# Recognition of the ankyrin repeat protein YGL242C by a minibinder

The starting design is a 67-residue helical minibinder, and its target is the ankyrin repeat-containing protein YGL242C from Hanseniaspora, or possibly one domain of it. Every structure and outcome here is computed, and none has been measured.

Target sequence: MSTEDSQGASFQEQLLSIPNLDNLSLFQTIEKEINDAEKFSSLINSSKNVQGLPFLYLLCYKAAWDTLNYILDSDTIMLNDEVLTDDINKDSCIHGLMKYCVEEDDVSFAKYILENLIECGFNVKIKNANNLTPLDYYLQKNGNKPDEVVDVLMSTEFKNDIDEGIEIDEFDE

Starting binder: MIDFSPSEKEFAIILRRIENSDTLTAESRLALLEYLMDRAQREGGKVSDRLVEYFREVYEAVKKQLS

Computed backbone of the complex, before any changes:
């Protein structure tokens, strides 16, 4: 039996093959063949594998930065960063990045990717089916051990408001 | 790059925001509070008695939510 079915693979099947090896070249080929930013964005946001894992979740879980960065730099691709896994977990793409960080023990790269997603306005406070935000999930899986990823998430939620002049009377001397 | 060397006032603000977070579990908030206090003691100079007392009040308030 032939193992190659390159002529029969749908755009969705091709797209979902990208995250595992960060195949930016294939991503760009699909983009050109569709030649319609709205349709391409819809494909990106709606594509899920048989386990119900969205394309964006898979990009984060595999730390496929070349493809992620290309999408984030695009003026025409419109991401829905709030698409959740269809499984019982209902995880956001940021939960997927935290899973990458825990499983691969790669705090440095996960931090780098995370900072870029935050800068692009990704929602880091989405709660999964267990009512856990990505920071809750990460602390639970990492044994409550703080690291640079915790620092980024904590600062994003709690430190930015300080720059806007928050008042605490007990220390207003 | 994350430079976490806040003033005493900024530190107290962060502690209160963690206490009042409606997104994080109580367990996570306690873990963050412990982390912040440990870090202030390791990286900062003298941590004032006033800040320690404030931390304790915040910490106990969150801890009660676990019972």
């Amino acid at each position: 039996m032939s193992t190659e079915d390159s002529q029969g693979a749908s755009f969705q099947e091709q797209l979902l093959s990208i995250p595992n090896l960060d195949n930016l070249s294939l991503f760009q080929t699909i983009e050109k063949e569709i030649n319609d930013a709205e349709k391409f964005s819809s494909l990106i946001n709606s594509s899920k594998n048989v386990q119900g894992l969205p394309f964006l979740y898979l990009l984060c879980y595999k730390a496929a930065w070349d493809t992620l960065n290309y999408i984030l730099d695009s003026d025409t691709i419109m991401l829905n960063d709030e698409v959740l896994t269809d499984d019982i977990n209902k995880d956001s793409c940021i939960h997927g990045l935290m899973k990458y960080c825990v499983e691969e023990d790669d705090v440095s790269f996960a931090k780098y990717i995370l900072e870029n997603l935050i800068e692009c306005g990704f929602n880091v406070k989405i709660k999964n089916a267990n009512n856990l935000t990505p920071l809750d999930y990460y602390l639970q899986k990492n044994g409550n051990k703080p690291d640079e990823v915790v620092d980024v998430l904590m600062s994003t939620e709690f430190k930015n408001d300080i720059d806007e002049g928050i008042e605490i009377d007990e220390f207003d001397e | 790059m994350i430079d976490f060397s806040p003033s005493e006032k900024e530190f107290a603000i962060i502690l209160r925001r963690i206490e009042n977070s409606d997104t994080l579990t109580a367990e996570s908030r306690l873990a963050l509070l412990e982390y912040l206090m440990d870090r202030a003691q390791r990286e900062g100079g003298k941590v004032s008695d006033r800040l320690v007392e404030y931390f304790r009040e915040v910490y106990e308030a969150v801890k009660k939510q676990l019972s």

Residues numbered above 100 belong to the target, and all others to the binder. Helix 1 lies along a target loop, with R17 and I18 against F158, I13 against I162 and I168, and its early turns against F171. The binder loop that follows reaches K127, L135, D136 and E157. On helix 2, S28 hydrogen-bonds to D136, L32, Y35 and L36 gather around M154, and R39 pairs with D151. Helix 3 also meets F171.

Each variant is built on, and compared with, the best design so far, called the template.

## E8Y, I18L and S28N

The variant E8Y, I18L, S28N underperforms the starting design by a wide margin in silico. In the template, E8 touches F171, I18 rests on F158 and S28 hydrogen-bonds to D136. The variant cannot be placed reliably on the target, so its contacts are unknown and no single replacement can be blamed.

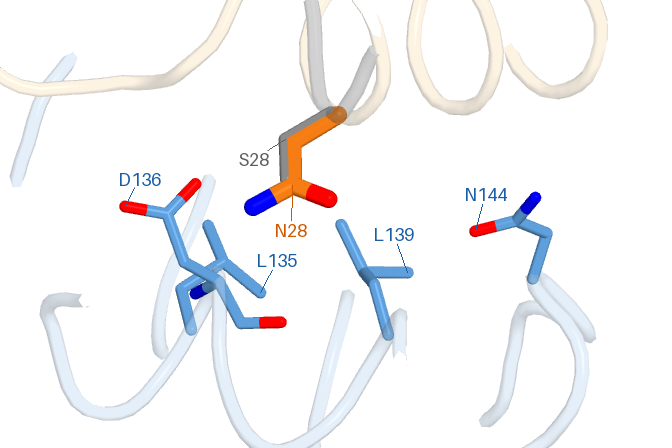
S28N overlaid on the template pose near target L135, D136 and L139, with the old side chain gray, the new one orange and target residues blue. Only one of the repeated predictions is pictured each time, with dashes for its possible hydrogen bonds; the text counts only contacts that most of the models share.

## R17Y, S21I and T23K

Together, R17Y, S21I and T23K are predicted to diminish binding severely. They remove side chains that hydrogen-bond to the backbone of F158 and D161 (R17) and to E157 (S21 and T23). Losing these bonds at once may be costly, but no dependable pose emerges to support that reading.

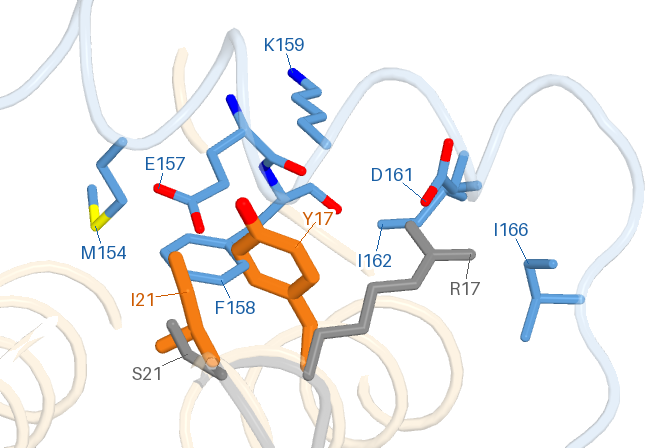
R17Y and S21I overlaid on the template pose near target E157, F158 and D161.

## I13K

The single replacement I13K ranks better and is carried forward. Isoleucine packs against I162 and I168, whereas lysine keeps only I168. That does not explain the gain, although a positive charge may suit this acidic stretch of the target.

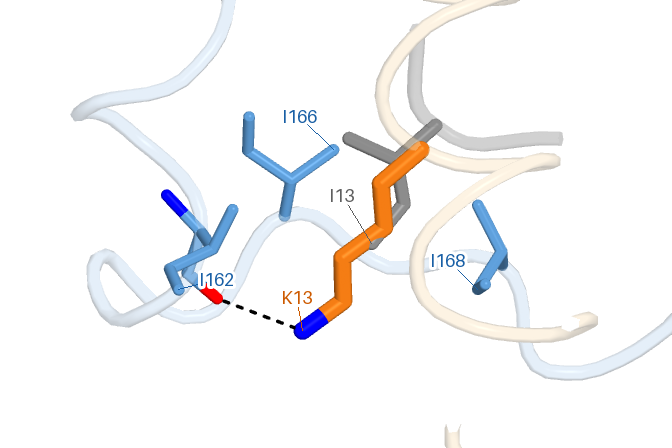
I13K with target I162, I166 and I168.

## F4L, K9A and R16E

With F4L, K9A and R16E, the ranking is essentially unchanged, and the template stays. F4 gives up F171 and K9 gives up I168, position 16 has no lasting contact either way, and I14 newly reaches K159. The lost contacts appear to be peripheral.

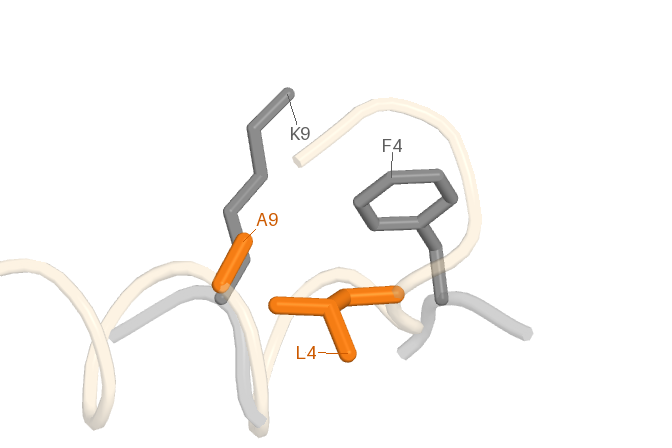
F4L and K9A, with the template overlaid on the new pose and no target residue near enough to draw.

## M1S, T23D and T25I

The combination M1S, T23D, T25I is predicted to boost binding and becomes the template. D23 trades threonine's hydrogen bond to E157 for a salt bridge with K125, though it sits near the like charge of E157. I25 loses the hydroxyl bond to D136, keeps the backbone bond and adds packing on L132. Position 1 stays free of the target, so the loop replacements are the likelier contributors, in unknown shares.

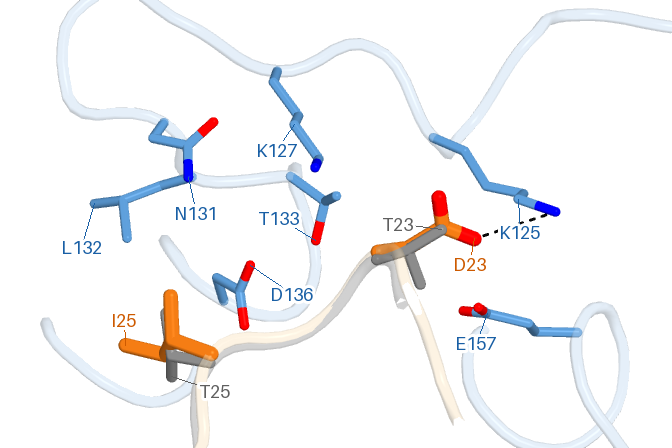
T23D and T25I with target K125, L132, D136 and E157.

## S21F, Y35T and Y54R

Introducing S21F, Y35T and Y54R is predicted to destabilize the complex greatly. F21 leaves serine's partner F158 for K125, L135, M154 and E157. T35 keeps P146 but loses D151 and M154, and R54 loses F171. The binder shifts, breaking the hydrogen bonds from R17 to F158 and from the D22 backbone to K127. The bulky ring at 21 may gain its contacts by displacing the binder.

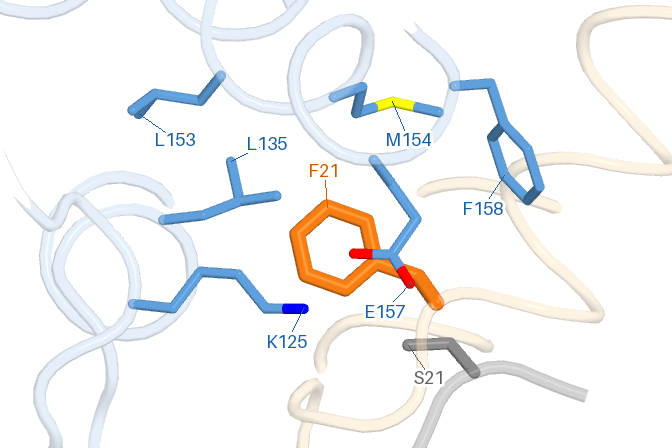
S21F with target K125, L135, M154, E157 and F158.

## I2F

I2F leaves predicted binding about where it was and is not retained. Isoleucine has no regular partner, while phenylalanine reaches D151, M154 and S155. Extra contact from a probably mobile terminus seems to count for little.

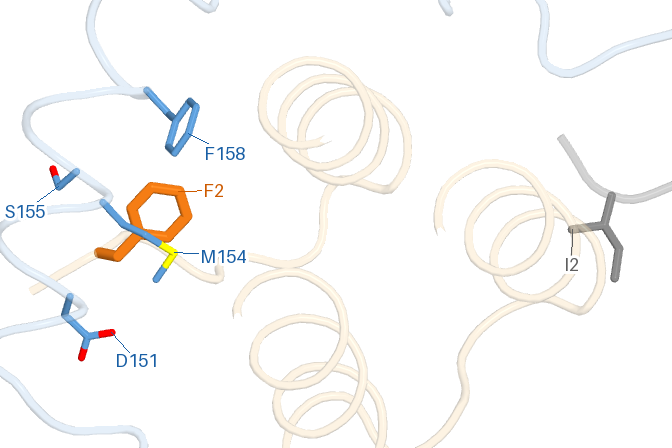
I2F near target D151, M154 and S155, with the template overlaid on the new pose.

## Y35F, L36I and R50K

The conservative set Y35F, L36I, R50K ranks level with the template, which is kept. F35 loses D151, hydrogen bond included, and M154, but holds P146 and adds V150. I36 still meets M154, and K50 gains a contact with F171. The hydroxyl at 35 appears dispensable here, with the ring preserved.

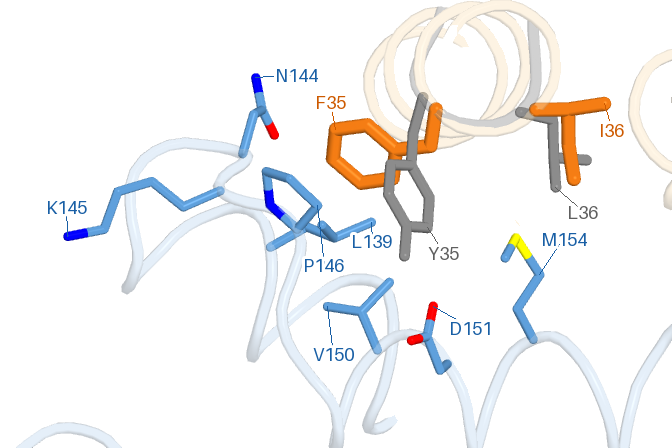
Y35F and L36I with target P146, V150, D151 and M154.

## F4Y, R16Q and R50E

A variant carrying F4Y, R16Q and R50E ranks far worse. The old side chains have little target contact, while Y4 meets F171, Q16 meets I166 and E50 grazes F171. Elsewhere, the R17 bond to F158, the S21 packing on F158 and the D22 bond to K127 all disappear. Removing positive charge near an acidic tail may contribute, although R16E was tolerated earlier.

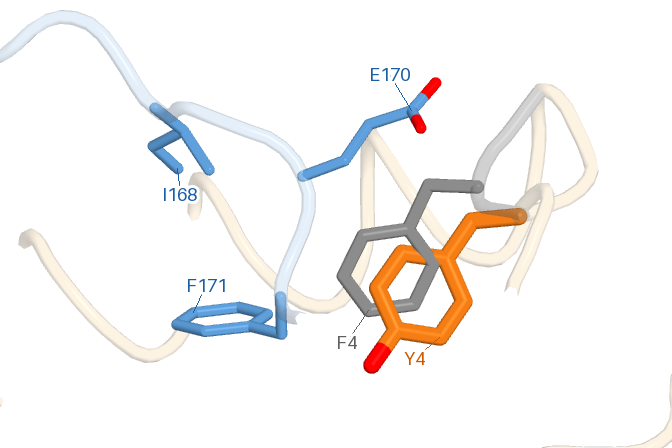
F4Y with target I168, E170 and F171.

## F4W

F4W makes no appreciable difference in silico, so the template stands. Phenylalanine has no persistent contact in this template, and the larger indole only brushes F171, apparently finding no pocket to fill.

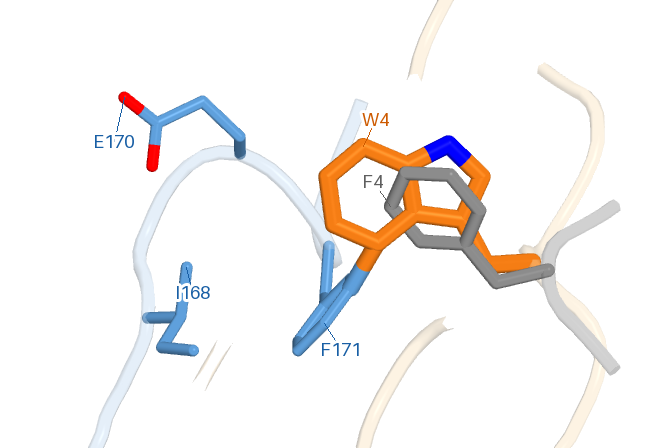
F4W with target I168, E170 and F171.

## K13F, R17N and L36F

The replacements K13F, R17N and L36F are predicted to diminish binding. F13 packs on I166 instead of grazing I168. N17 stays against F158 but lacks arginine's bond to that backbone and its salt bridge with D163. F36 keeps M154. The pose moves, and I18 gains M154 while S21, D22 and L24 lose contacts with F158, K127 and D136 respectively. Added bulk or lost positive charge could be responsible.

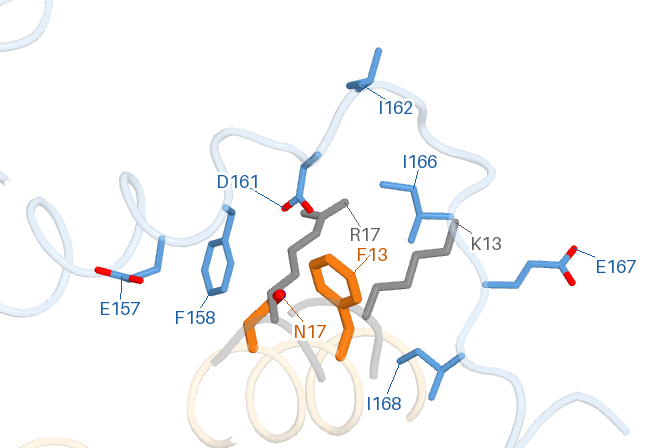
K13F and R17N with target F158, D161, I166 and I168.

## K9R

On its own, K9R ranks much like the template and is set aside. Lysine lies against I168, whereas arginine skims I168 and F171. The charge is conserved, and the exact shape seems unimportant at this edge.

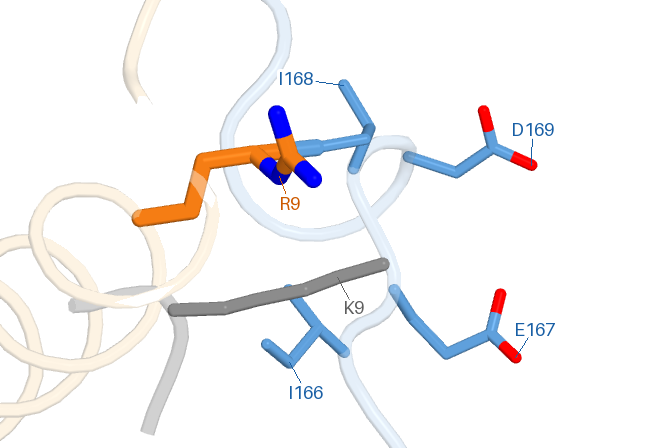
K9R beside target I166, I168 and D169.

## K9V, R17E and Y35R

Combining K9V, R17E and Y35R gives a variant that underperforms heavily in silico. V9 hardly reaches I168. E17 retains F158 packing but loses the backbone bond and the D163 salt bridge. R35 touches only V150, leaving P146, D151 and M154. The binder shifts, and D22 and D23 release K127 and K125. An acid facing an acidic loop and the loss of the ring at 35 are both plausible causes.

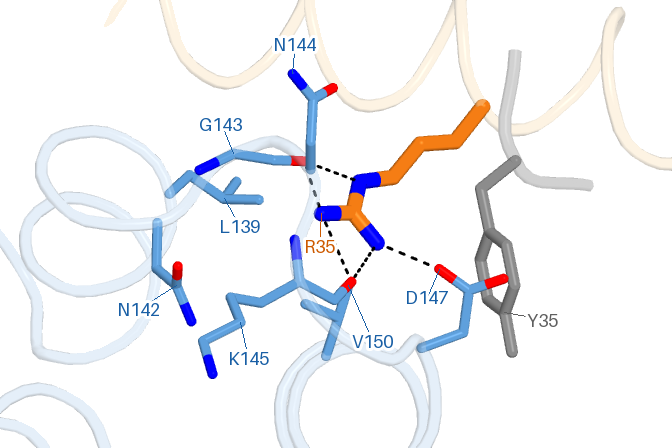
Y35R with target L139, N144, D147 and V150.

## A12E, D23R and E57K

A12E, D23R and E57K together are predicted to destabilize the complex markedly. Position 12 stays out of contact, and K57 removes a like-charge approach to E173. R23 bonds to the K125 backbone and lies against K125 and K127, but forfeits aspartate's salt bridge. A positive charge between these lysines is the likeliest liability, which would also fit the earlier variant containing T23K.

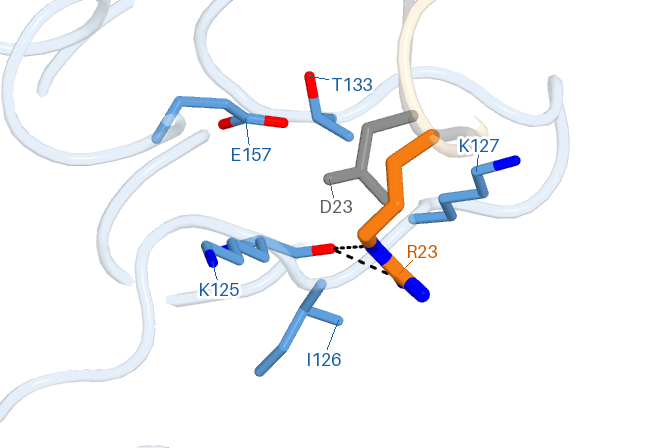
D23R near target K125, K127 and E157, with the template overlaid on the new pose.

## I14L, S28T and A31V

With I14L, S28T and A31V, the design outperforms the template in silico and replaces it. L14 settles on F158, which isoleucine only grazed. T28 preserves the hydrogen bond to D136 and adds packing on L139. V31 extends alanine's contact with N144 to L139 and P146. Although D23, L24 and L32 give up packing on K125, D136 and L139 respectively, these modest changes probably improve the nonpolar fit as a group.

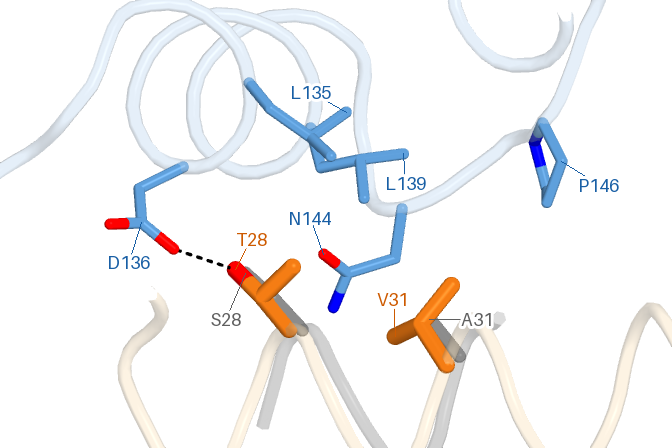
S28T and A31V with target D136, L139, N144 and P146.

## K9R, R17A and E53R

Predicted binding holds steady with K9R, R17A and E53R, and the template is unchanged. R9 loses F171, and position 53 remains out of contact. A17 cannot bond to the F158 backbone, yet packs on F158 and D161. Arginine at 17 is thus not essential in this setting, so its loss alone may not explain the earlier declines.

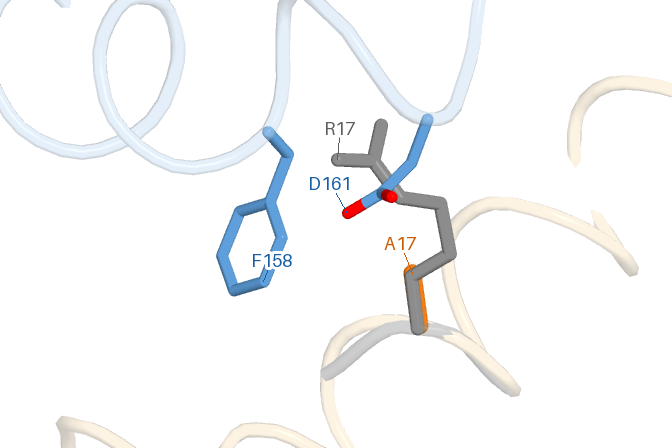
R17A near target F158 and D161, with the template overlaid on the new pose.

## E10R, Y35W and Y54M

The variant E10R, Y35W, Y54M ranks worse. Positions 10 and 54 have no stable partners before or after. W35 keeps P146 and D151 and adds D147 and V150, but loses M154 and the hydrogen bond to D151. The pose shifts and L36 also leaves M154, suggesting that the indole is too large here.

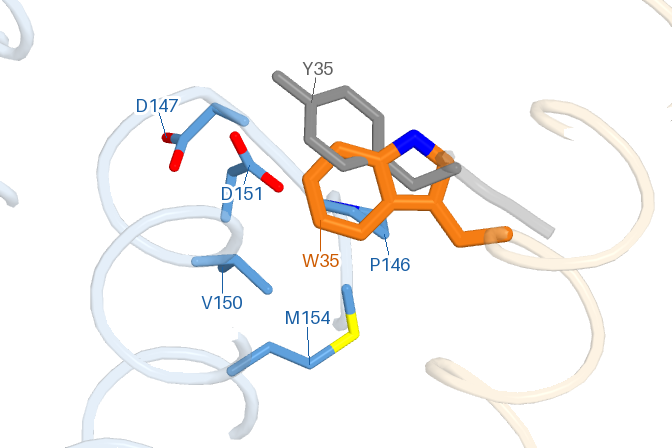
Y35W with target P146, D147, V150, D151 and M154.

## F4S, L24E and L32K

A steep drop in predicted binding follows F4S, L24E and L32K. S4 loses F171. E24 abandons L135 and F158 and approaches the like-charged E157. K32 keeps M154, adds F158 and pairs with E157. The binder moves, R17 and S21 leave F158, and D22 releases K127, despite new contacts from L14 to I162 and from R17 to E164. Charging two nonpolar positions probably disrupts the center of the interface.

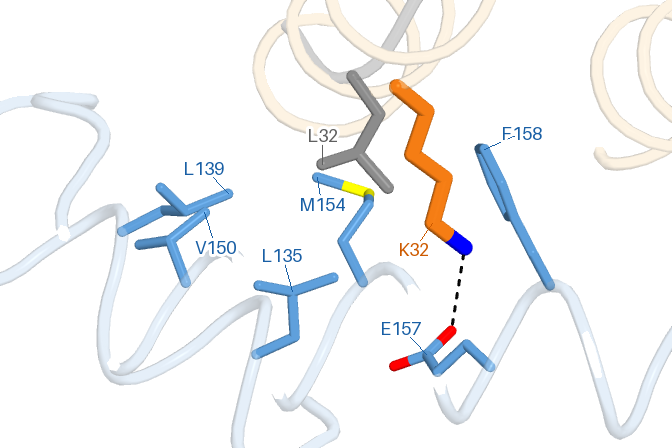
L32K with target L135, M154, E157 and F158.

## The resulting design

The best design carries M1S, I13K, I14L, T23D, T25I, S28T and A31V. It ranks far better than the start, and its interface is predicted with confidence.

Final binder: SIDFSPSEKEFAKLLRRIENSDDLIAETRLVLLEYLMDRAQREGGKVSDRLVEYFREVYEAVKKQLS

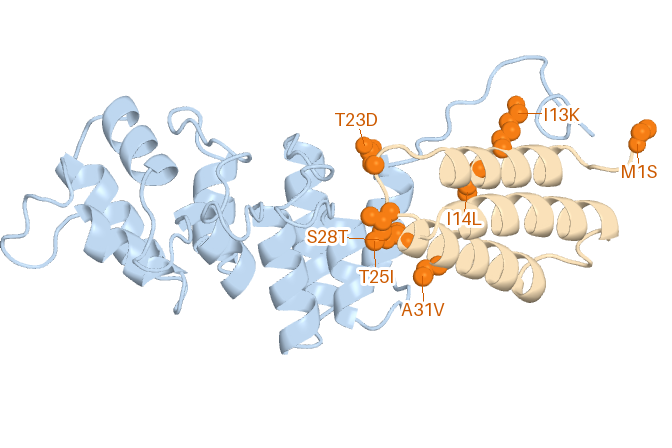
The final complex, with the target pale blue, the binder pale orange and side chains that differ from the start as orange spheres.

## What the target asks of a binder

The predictions favor a close nonpolar fit over target L135, L139, M154 and F158. Binder L14, I18, L24 and the small S21 surround F158, leucines at 32 and 36 cover M154, and V31 reaches L139 and P146. Position 35 suits tyrosine or phenylalanine, while variants with threonine, arginine or tryptophan there all rank lower.

Polar contacts frame this patch. The favored arrangement has aspartate at 23 for K125, isoleucine at 25 packing on L132 with its backbone bonded to D136, a small hydroxyl side chain at 28 for D136, and R39 opposite D151. The D22 backbone bond to K127 seems to mark a well-seated loop, since many poorer variants lose it. Lysine is preferred to isoleucine at 13, the only gain traced to one replacement, and 17 accepts arginine or alanine.

The predictions argue against positive charge at 23, charges at 24 and 32, bulk at 21 and added acids facing the target's acidic tail, though each is inferred from combined replacements. Larger side chains at 2 and 4 bring no predicted benefit, and new contacts appear most useful when they leave the central pose intact.